# Shaping a minibinder against a Streptomyces cupin

The binder covers a patch of a Streptomyces cupin made of a short helix, a stretch of strand and the neighbouring loops. It is a 68-residue minibinder with two helices, the second supplying most of the starting contacts.

Target sequence: MAGDGFLVPPGRSRGGERRFLGDPLRMLVEGADTGGAFTAVELVHERGFSTPWHVHRNEDEALYVLDGELVVICGEERWEAGPGGFVHLPRSVPHGLKVVSESARILALCVPSGFEHFARDVADLRIGEETAHQLADIAGKYGVQVLGPLPER

Starting binder sequence: SEEEEEEKLYEKLIKKVVEEAEEELEELDEEYGLSEKEKKILKNEIKQLEKQLVYMYVYIKFLRSQLR

Predicted starting complex, target first:
């Protein structure tokens, strides 16, 4: 059920500052605000951040680069995306990304909503040998299948 | 359980690989006198190696679960 409209001022986050894999996440709109239609967040990652090669069963993702540079791998494609770049990452298509600038700031949209719950569960998770089991369990809970390392393309 | 023992084995393997890479970095620094920039780059590469091993382990675990 959708509620009233609202403004999230620059630098602010609904419900206070949150994290995603230890990095800053600004919650802009949640499923509760949109009747389940979508989730929108802003993410900041530093050089060296990368996702696994992975696929979403339950949602499409879109990224809009606000600052910095990404390499995005999607299916058989490799893209370099800088500020103003828009990336469509449909469900059922394997993808991943890495930050190649010193930092990157990204608007992420997920359709339908649900990303906020995954982000909460991995908020402070450092990916390493001691957390590999947790990553597998949490990813599975939210319909995210890890397919291995991000490919070299 | 059997699954817990196998998971601990994989975690130990990943940890051992990372430790060996870190020891090699220390040996290179001692032998060649790496700059702070060079050390930062190599340390970051070791962190990326760990992440890649974790992603591979997670996928292998999934594949094995499909065989049951």
């Amino acid at each position: 059920m959708a509620g009233d409209g609202f403004l999230v001022p620059p630098g602010r986050s609904r419900g206070g500052e949150r994290r995603f894999l230890g990095d800053p996440l600004r919650m802009l709109v949640e499923g509760a605000d949109t009747g389940g239609a979508f989730t929108a967040v802003e993410l900041v990652h530093e050089r060296g951040f990368s996702t696994p090669w992975h696929v979403h069963r339950n949602e499409d993702e879109a990224l809009y680069v606000l600052d910095g540079e990404l390499v995005v791998i999607c299916g058989e494609e490799r893209w370099e995306a800088g500020p103003g770049g828009f990336v469509h990452l449909p469900r059922s298509v394997p993808h991943g990304l890495k930050v190649v600038s010193e930092s990157a700031r990204i608007l992420a949209l997920c359709v339908p909503s649900g990303f906020e719950h995954f982000a909460r569960d991995v908020a402070d998770l450092r990916i390493g040998e001691e957390t590999a089991h947790q990553l597998a369990d949490i990813a599975g809970k939210y319909g995210v299948q890890v397919l291995g390392p991000l490919p070299e393309r | 359980s059997e699954e817990e023992e196998e998971e601990k084995l994989y975690e130990k393997l990943i940890k051992k690989v990372v430790e060996e890479a870190e020891e090699e970095l220390e040996e290179l620094d001692e032998e060649y006198g790496l700059s702070e920039k060079e050390k930062k780059i190599l340390k970051n590469e070791i962190k990326q190696l760990e992440k890649q091993l974790v992603y591979m382990y997670v996928y292998i675990k999934f594949l094995r679960s499909q065989l049951r």

The structures and binding outcomes are all predictions, with no experimental measurements behind them. Each mutant is compared with the parent sequence, meaning the best design so far. Substitutions are always in the binder.

## Mutant 1

Could E11D, Y55F and K61Q give the binder a tighter predicted hold? Glu11 rests on the target's Glu129, and Lys61 grazes its His133. Tyr55 lies among the target's Pro52, Ile127 and Leu135 and hydrogen-bonds to its Ser50 backbone.

Result: No, the predicted hold is far looser, and the parent stays. No reliable pose emerges, so the contacts cannot show which substitution is responsible.

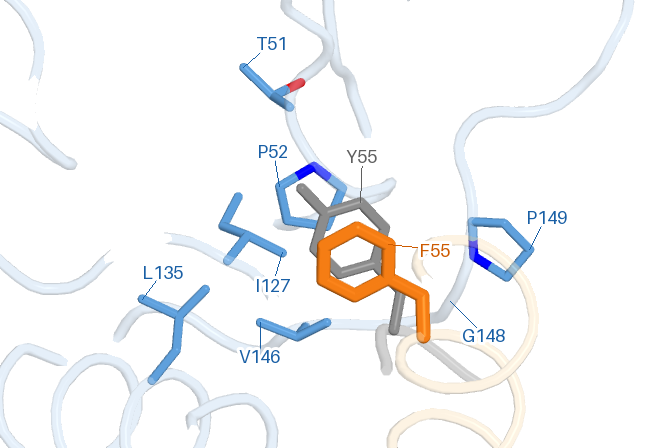
Y55F near the target's Pro52, Ile127 and Leu135, with the old side chain gray, the new one orange and target residues blue. Each close-up shows one of several predicted models, with close polar atoms joined by dashes; the discussion ignores those that don't recur across predictions.

## Mutant 2

Would V54T and K61L leave computed binding unaffected? Val54 sits against the target's Ile127, Gly128 and Ala132, while Lys61 only brushes its His133.

Result: No, predicted binding rises greatly, and this becomes the parent sequence. Thr54 keeps valine's contacts, and Leu61 packs against the target's Ala132 and His133. Leucine's nonpolar side chain plausibly suits this helix face better than a charged one, though the substitutions are not tested separately.

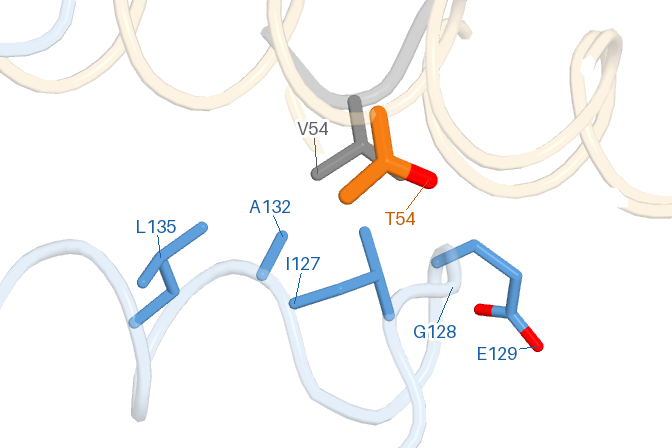
V54T beside the target's Ile127, Gly128 and Ala132.

## Mutant 3

Is the E11K, F62Q mutant expected to be a better binder than its parent? Glu11 lies near the like charge of the target's Glu129, and Phe62 leans on its Gln145.

Result: No, they are predicted to be on par, so the parent stays. Lys11 rests on the target's Glu129, and Gln62 hydrogen-bonds to its Gln145 and the backbone of Ala136, Val144 and Val146. These bonds may only repay the loss of the ring and of bonds to water.

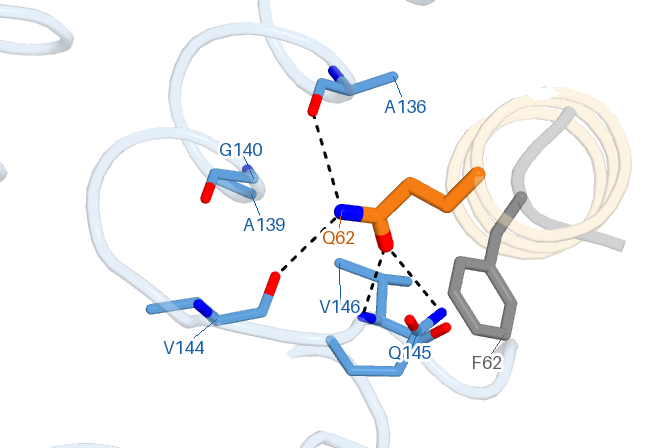
F62Q beside the target's Ala136, Val144, Gln145 and Val146.

## Mutant 4

Could E11K, Y55F and F62Q together tighten the predicted hold? Glu11 and Phe62 adjoin the target's Glu129 and Gln145, respectively, and Tyr55 nestles among its Pro52, Ile127 and Leu135.

Result: No, the modelled hold stays similar, and the parent is kept. Phe55 preserves tyrosine's packing, and Gln62 again bonds to the target's backbone. Only Y55F distinguishes this from mutant 3, suggesting that the hydroxyl is dispensable.

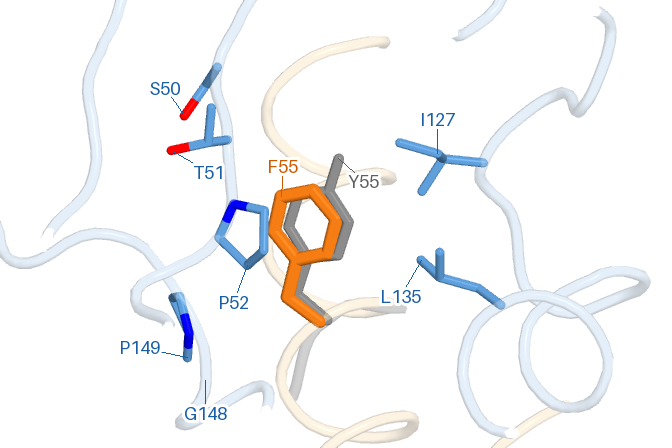
Y55F among the target's Ser50, Pro52, Ile127 and Leu135.

## Mutant 5

Is it true that Q48N, Y57Q and Y59W would leave modelled binding unchanged? Gln48 touches the target's Gly48, Tyr57 its Ala132 and Tyr59 its Leu147.

Result: No, predicted binding drops sharply, and the parent stays. The mutant has no dependable placement. Losing the ring at 57 or enlarging the one at 59 could spoil the fit.

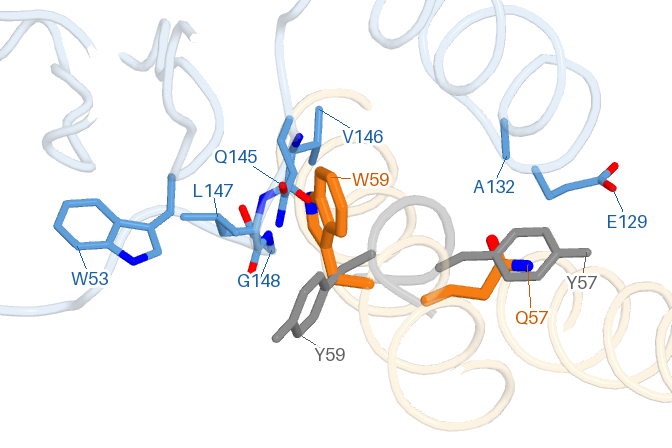
Y59W and Y57Q overlaid on the parent's pose, near the target's Ala132, Val146 and Leu147.

## Mutant 6

Is the E7D, Y55F, S65E mutant predicted to bind better than its parent? Glu7 skims the target's His133, Tyr55 packs among its Pro52, Ile127 and Leu135, and Ser65 has no lasting contact.

Result: Yes, it is the better binder in the prediction and becomes the parent sequence. Asp7 and the unchanged Tyr57 now hydrogen-bond to the target's His133. Phe55 keeps its packing and adds the target's Pro149, while Glu65 stays free. The bonds to histidine may help, but the credit cannot be divided.

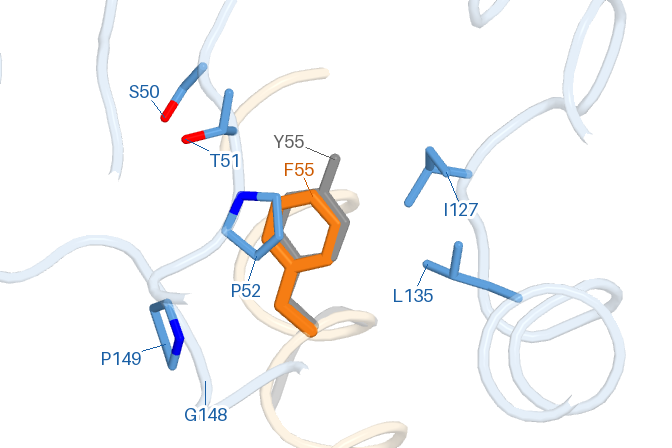
Y55F surrounded by the target's Pro52, Ile127, Leu135 and Pro149.

## Mutant 7

Could E11P and L61K strengthen the binder's predicted grip? Glu11 meets the target's Glu129, and Leu61 covers its Ala132 and His133.

Result: No, the computed grip is much weaker, and the parent stays. No convincing complex forms. Proline may disrupt the first helix, and lysine probably gives up leucine's packing.

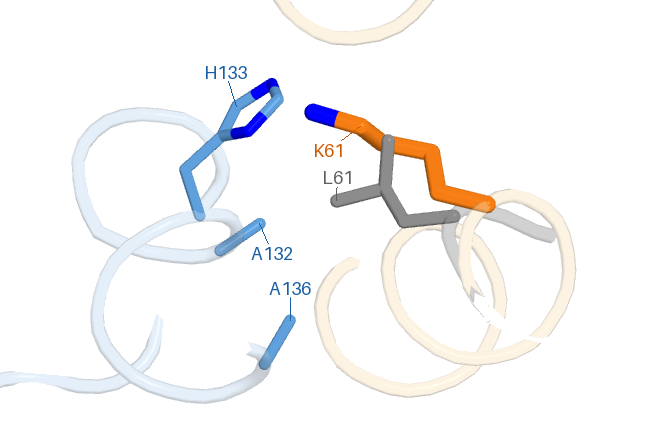
L61K overlaid on the parent's pose, beside the target's Ala132, His133 and Ala136.

## Mutant 8

Would predicted binding be unaffected by E50H, Y57F and R64N? Glu50 forms a salt bridge with the target's Arg126, close to its acidic Glu129 and Glu130. Tyr57 hydrogen-bonds to the target's His133, which Arg64 just reaches.

Result: No, binding is expected to drop, so the parent stays. His50 trades the salt bridge for a hydrogen bond to the target's Glu129. Phe57 still touches its Ala132 but lacks the hydroxyl for His133, and Asn64 loses contact. The lost polar pairings may outweigh the relief from charge repulsion.

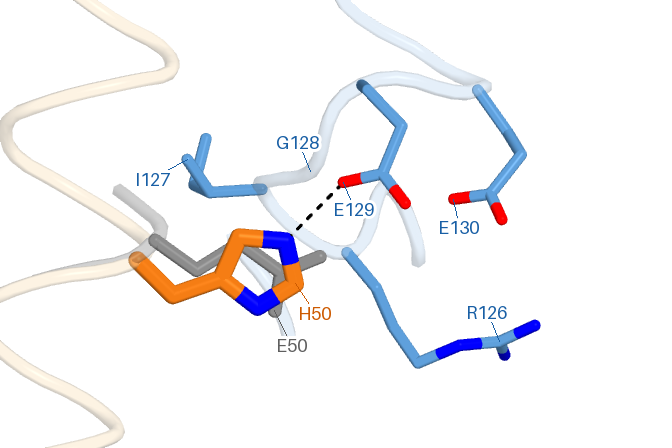
E50H near the target's Arg126, Gly128 and Glu129.

## Mutant 9

Is the T54S, Y59V mutant expected to be the better binder? Thr54 fits against the target's Ile127, Gly128 and Ala132, and Tyr59 lies on its Leu147.

Result: No, it is predicted to be far poorer, and the parent stays. Its position on the target is uncertain. Both substitutions shrink a contacting side chain, which probably leaves gaps.

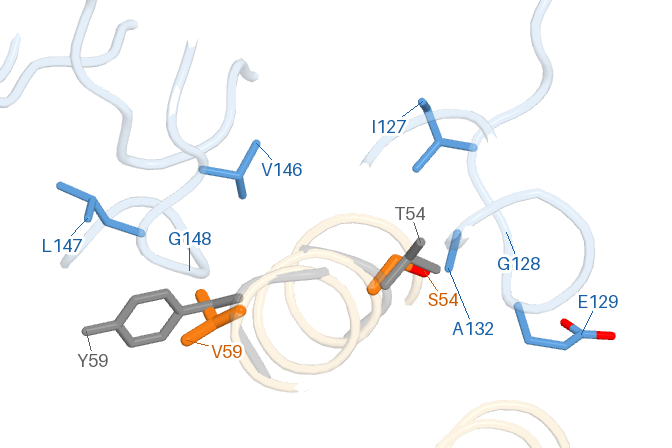
Y59V and T54S overlaid on the parent's pose, near the target's Ile127, Ala132 and Leu147.

## Mutant 10

Could E50F, K51W and Q52F give a tighter modelled hold? Glu50 pairs with the target's Arg126, Lys51 lies along its Ile127, and Gln52 starts out against its Pro149.

Result: No, the predicted hold is much looser, and the parent stays. The model finds no trustworthy pose. Phenylalanine cannot form the salt bridge, and consecutive bulky rings may crowd the target's loops.

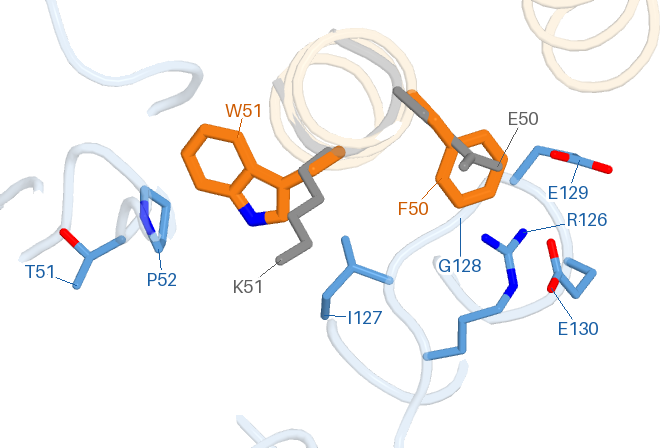
E50F and K51W overlaid on the parent's pose, near the target's Pro52, Arg126 and Ile127.

## Mutant 11

Is it true that F55Y and L61Q would leave predicted binding unaffected? Phe55 sits among the target's Pro52, Ile127 and Leu135, and Leu61 against its Ala132 and His133.

Result: No, computed binding falls steeply, and the parent stays. Tyr55 keeps the ring's contacts. Gln61 hydrogen-bonds to the target's His133 but loses leucine's packing, and the binder's Asp7 loses its own bond to that histidine. Since mutants 3 and 4 fare alike with either ring, L61Q is the likelier cause.

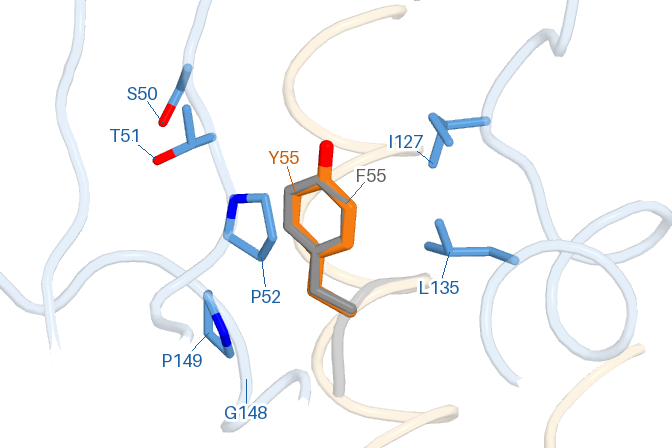
F55Y among the target's Pro52, Ile127, Leu135 and Pro149.

## Mutant 12

Is the E45D, F62Q mutant expected to outperform its parent? Glu45 has no steady partner, and Phe62 rests on the target's Gln145.

Result: Yes, it is predicted to bind better and becomes the parent sequence. Asp45 forms a salt bridge with the target's Arg47, and Gln62 hydrogen-bonds to the backbone of its Ala136, Val144 and Val146. F62Q brings no net gain in mutants 3 and 4, so the salt bridge or the changed background may matter.

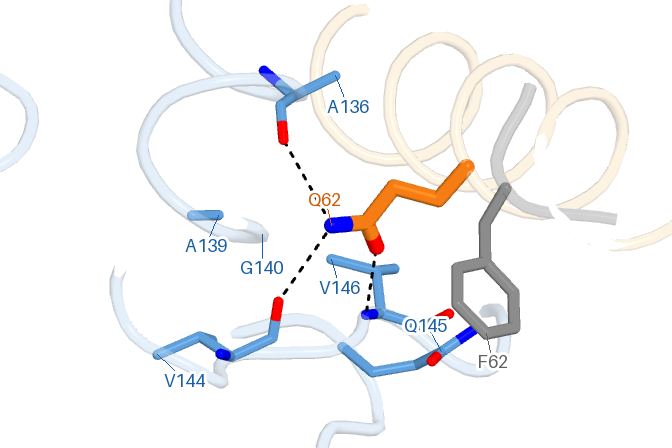
F62Q facing the target's Ala136, Val144 and Val146.

## Mutant 13

Could I41M and L61F tighten the computed hold? Ile41 grazes the target's Arg47, and Leu61 packs against its Ala132, His133 and Ala136.

Result: No, the modelled hold is far looser, and the parent stays. Met41 makes no stable contact, Phe61 loses the target's Ala132, and the binder's Glu50 loses its salt bridge. A rigid ring may fit this helix face less well than leucine does.

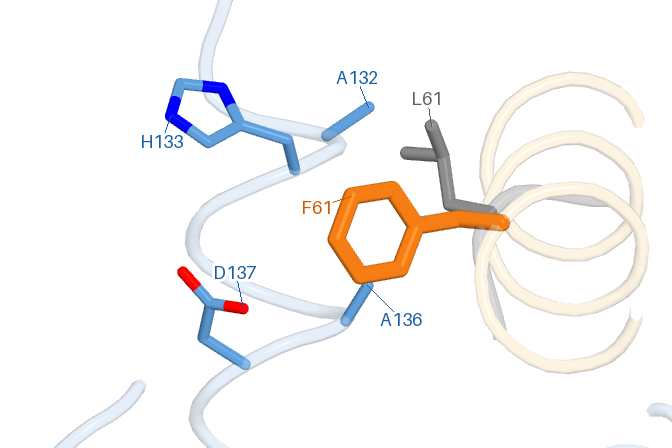
L61F beside the target's Ala132, His133 and Ala136.

## Mutant 14

Would K15R and K51P leave modelled binding as it is? Lys15 brushes the target's Glu129, and Lys51 packs along its Ile127.

Result: No, predicted binding drops greatly, and the parent stays. Arg15 only skims the target's Gly128, Pro51 scarcely reaches its Ile127, and the binder's Glu50 loses its salt bridge. Proline lacks the backbone hydrogen a helix needs and probably distorts the main binding helix.

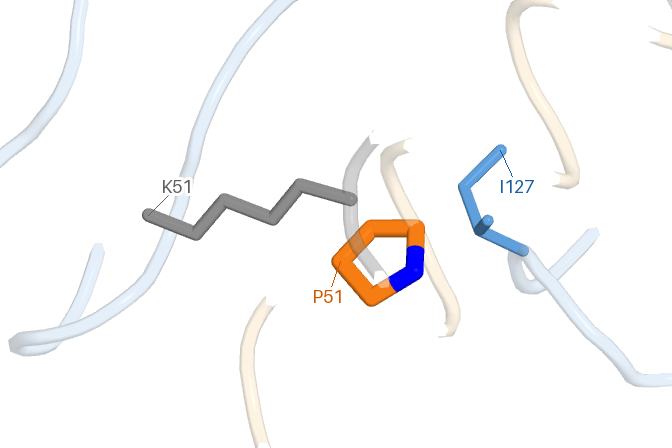
K51P near the target's Ile127, with the parent overlaid on the mutant's pose.

## Mutant 15

Is the T54Q, M56H mutant expected to be a better binder than its parent? Thr54 contacts the target's Ile127, Gly128 and Ala132, and Met56 its Pro149.

Result: No, it is a poorer binder in the prediction, so the parent stays. His56 still touches the target's Pro149, but Gln54 loses its Ala132, and the binder's Glu50 salt bridge disappears. Glutamine may be too long for a site that accepts compact, branched valine and threonine.

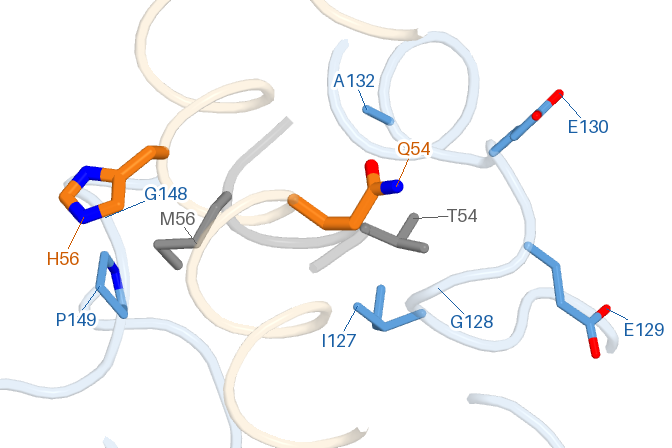
T54Q and M56H near the target's Ile127, Gly128, Ala132 and Pro149.

## Mutant 16

Could Q62D and Q66S give a firmer predicted grip? Gln62 hydrogen-bonds to the target's backbone at Ala136, Val144 and Val146, and Gln66 to its Gln145.

Result: No, the expected grip is weaker, and the parent stays. Asp62 hardly reaches the target's Gln145, and Ser66 loses contact. Both are probably too short, and aspartate cannot donate hydrogen bonds to backbone carbonyls.

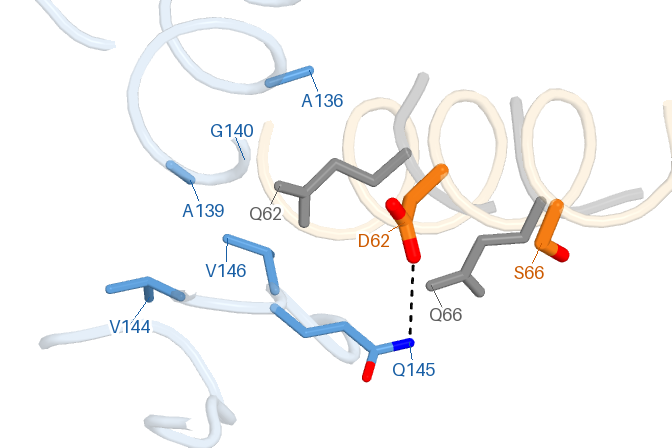
Q62D and Q66S near the target's Ala136, Val144, Gln145 and Val146.

## Mutant 17

Is it true that D7Y, E11Y and K15H would leave predicted binding unchanged? Asp7 hydrogen-bonds to the target's His133, while Glu11 and, faintly, Lys15 touch its Glu129.

Result: No, modelled binding falls a long way, and the parent stays. Tyr7 loses contact, although Tyr11 bonds to the target's Glu130, Ala132 and His133, and His15 to its Glu130. The binder's Ile14 packing and Glu50 salt bridge vanish, suggesting that the new contacts displace more useful ones.

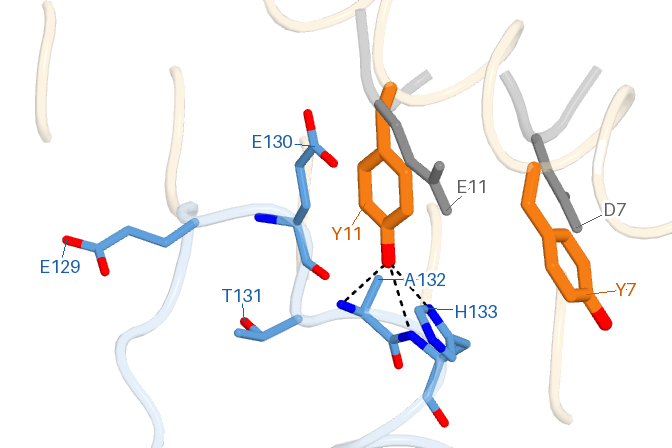
E11Y and D7Y near the target's Glu129, Glu130, Ala132 and His133.

## Mutant 18

Is the E11S, V58G mutant expected to bind better than its parent? Glu11 rests on the target's Glu129, and Val58 sits among its Ala132, Leu135, Ala136 and Val146.

Result: No, it is predicted to bind far more poorly, and the parent stays. No credible pose is found. Glycine probably leaves a hydrophobic cavity and loosens the helix, though E11S may contribute.

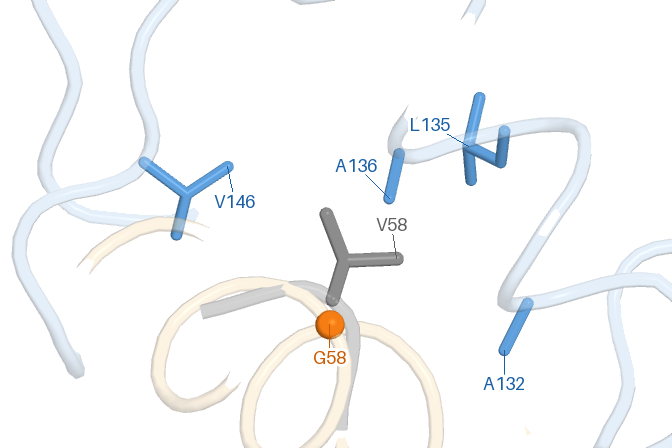
V58G overlaid on the parent's pose, among the target's Ala132, Leu135, Ala136 and Val146.

## Mutant 19

Could D7S, I14M and Q66M give a tighter computed hold? Asp7 hydrogen-bonds to the target's His133, Ile14 packs against its Glu129, and Gln66 bonds to its Gln145.

Result: No, the predicted hold is far looser, and the parent stays. Ser7 keeps a bond to the target's His133, but the binder's Tyr57 loses its own. Met14 drifts out of contact, and Met66 only grazes the target's Gln145. These peripheral losses may add up.

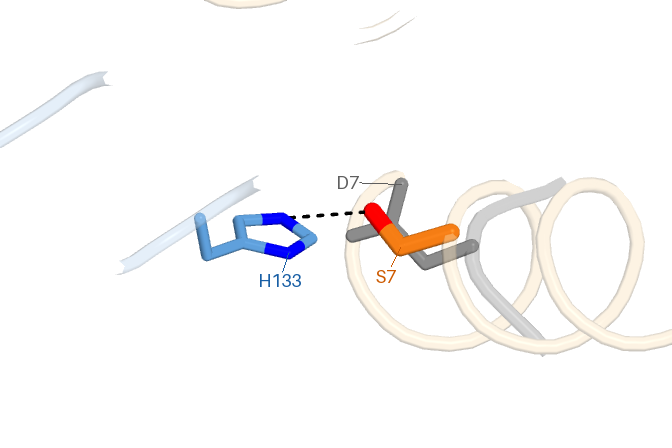
D7S beside the target's His133.

## What this target wants from a binder

The best design is mutant 12, predicted to bind far better than the start, with a confidently modelled interface. It carries E7D, E45D, V54T, Y55F, K61L, F62Q and S65E.

Final binder sequence: SEEEEEDKLYEKLIKKVVEEAEEELEELDEEYGLSEKEKKILKNDIKQLEKQLTFMYVYILQLREQLR

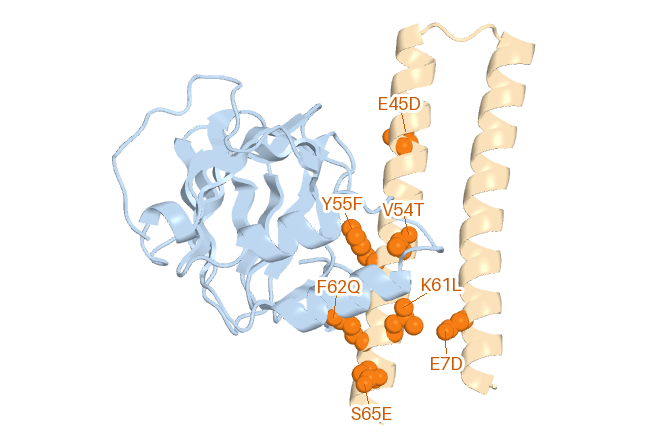
The final complex, with the target pale blue, the binder pale orange and side chains that differ from the start as orange spheres.

The predictions favor a largely nonpolar core on the binder's second helix: a compact, branched residue at 54, an aromatic ring at 55, valine at 58, tyrosine at 59 and leucine at 61. These cover the target's Pro52, Ile127, Ala132, Leu135, Ala136, Val146 and Leu147.

Around that core, they favor polar side chains matched to their partners. The binder's Asp45 and Glu50 pair with the target's Arg47 and Arg126, and its Asp7 and Tyr57 bond to the target's His133. The binder's Gln62 and Gln66 reach the target's strand from Val144 to Val146.

The predictions argue against proline or glycine within the helices, shrinking core side chains, lysine, glutamine or phenylalanine at 61, and clusters of new aromatic rings. Because every mutant combines substitutions, these preferences for individual positions remain inferences.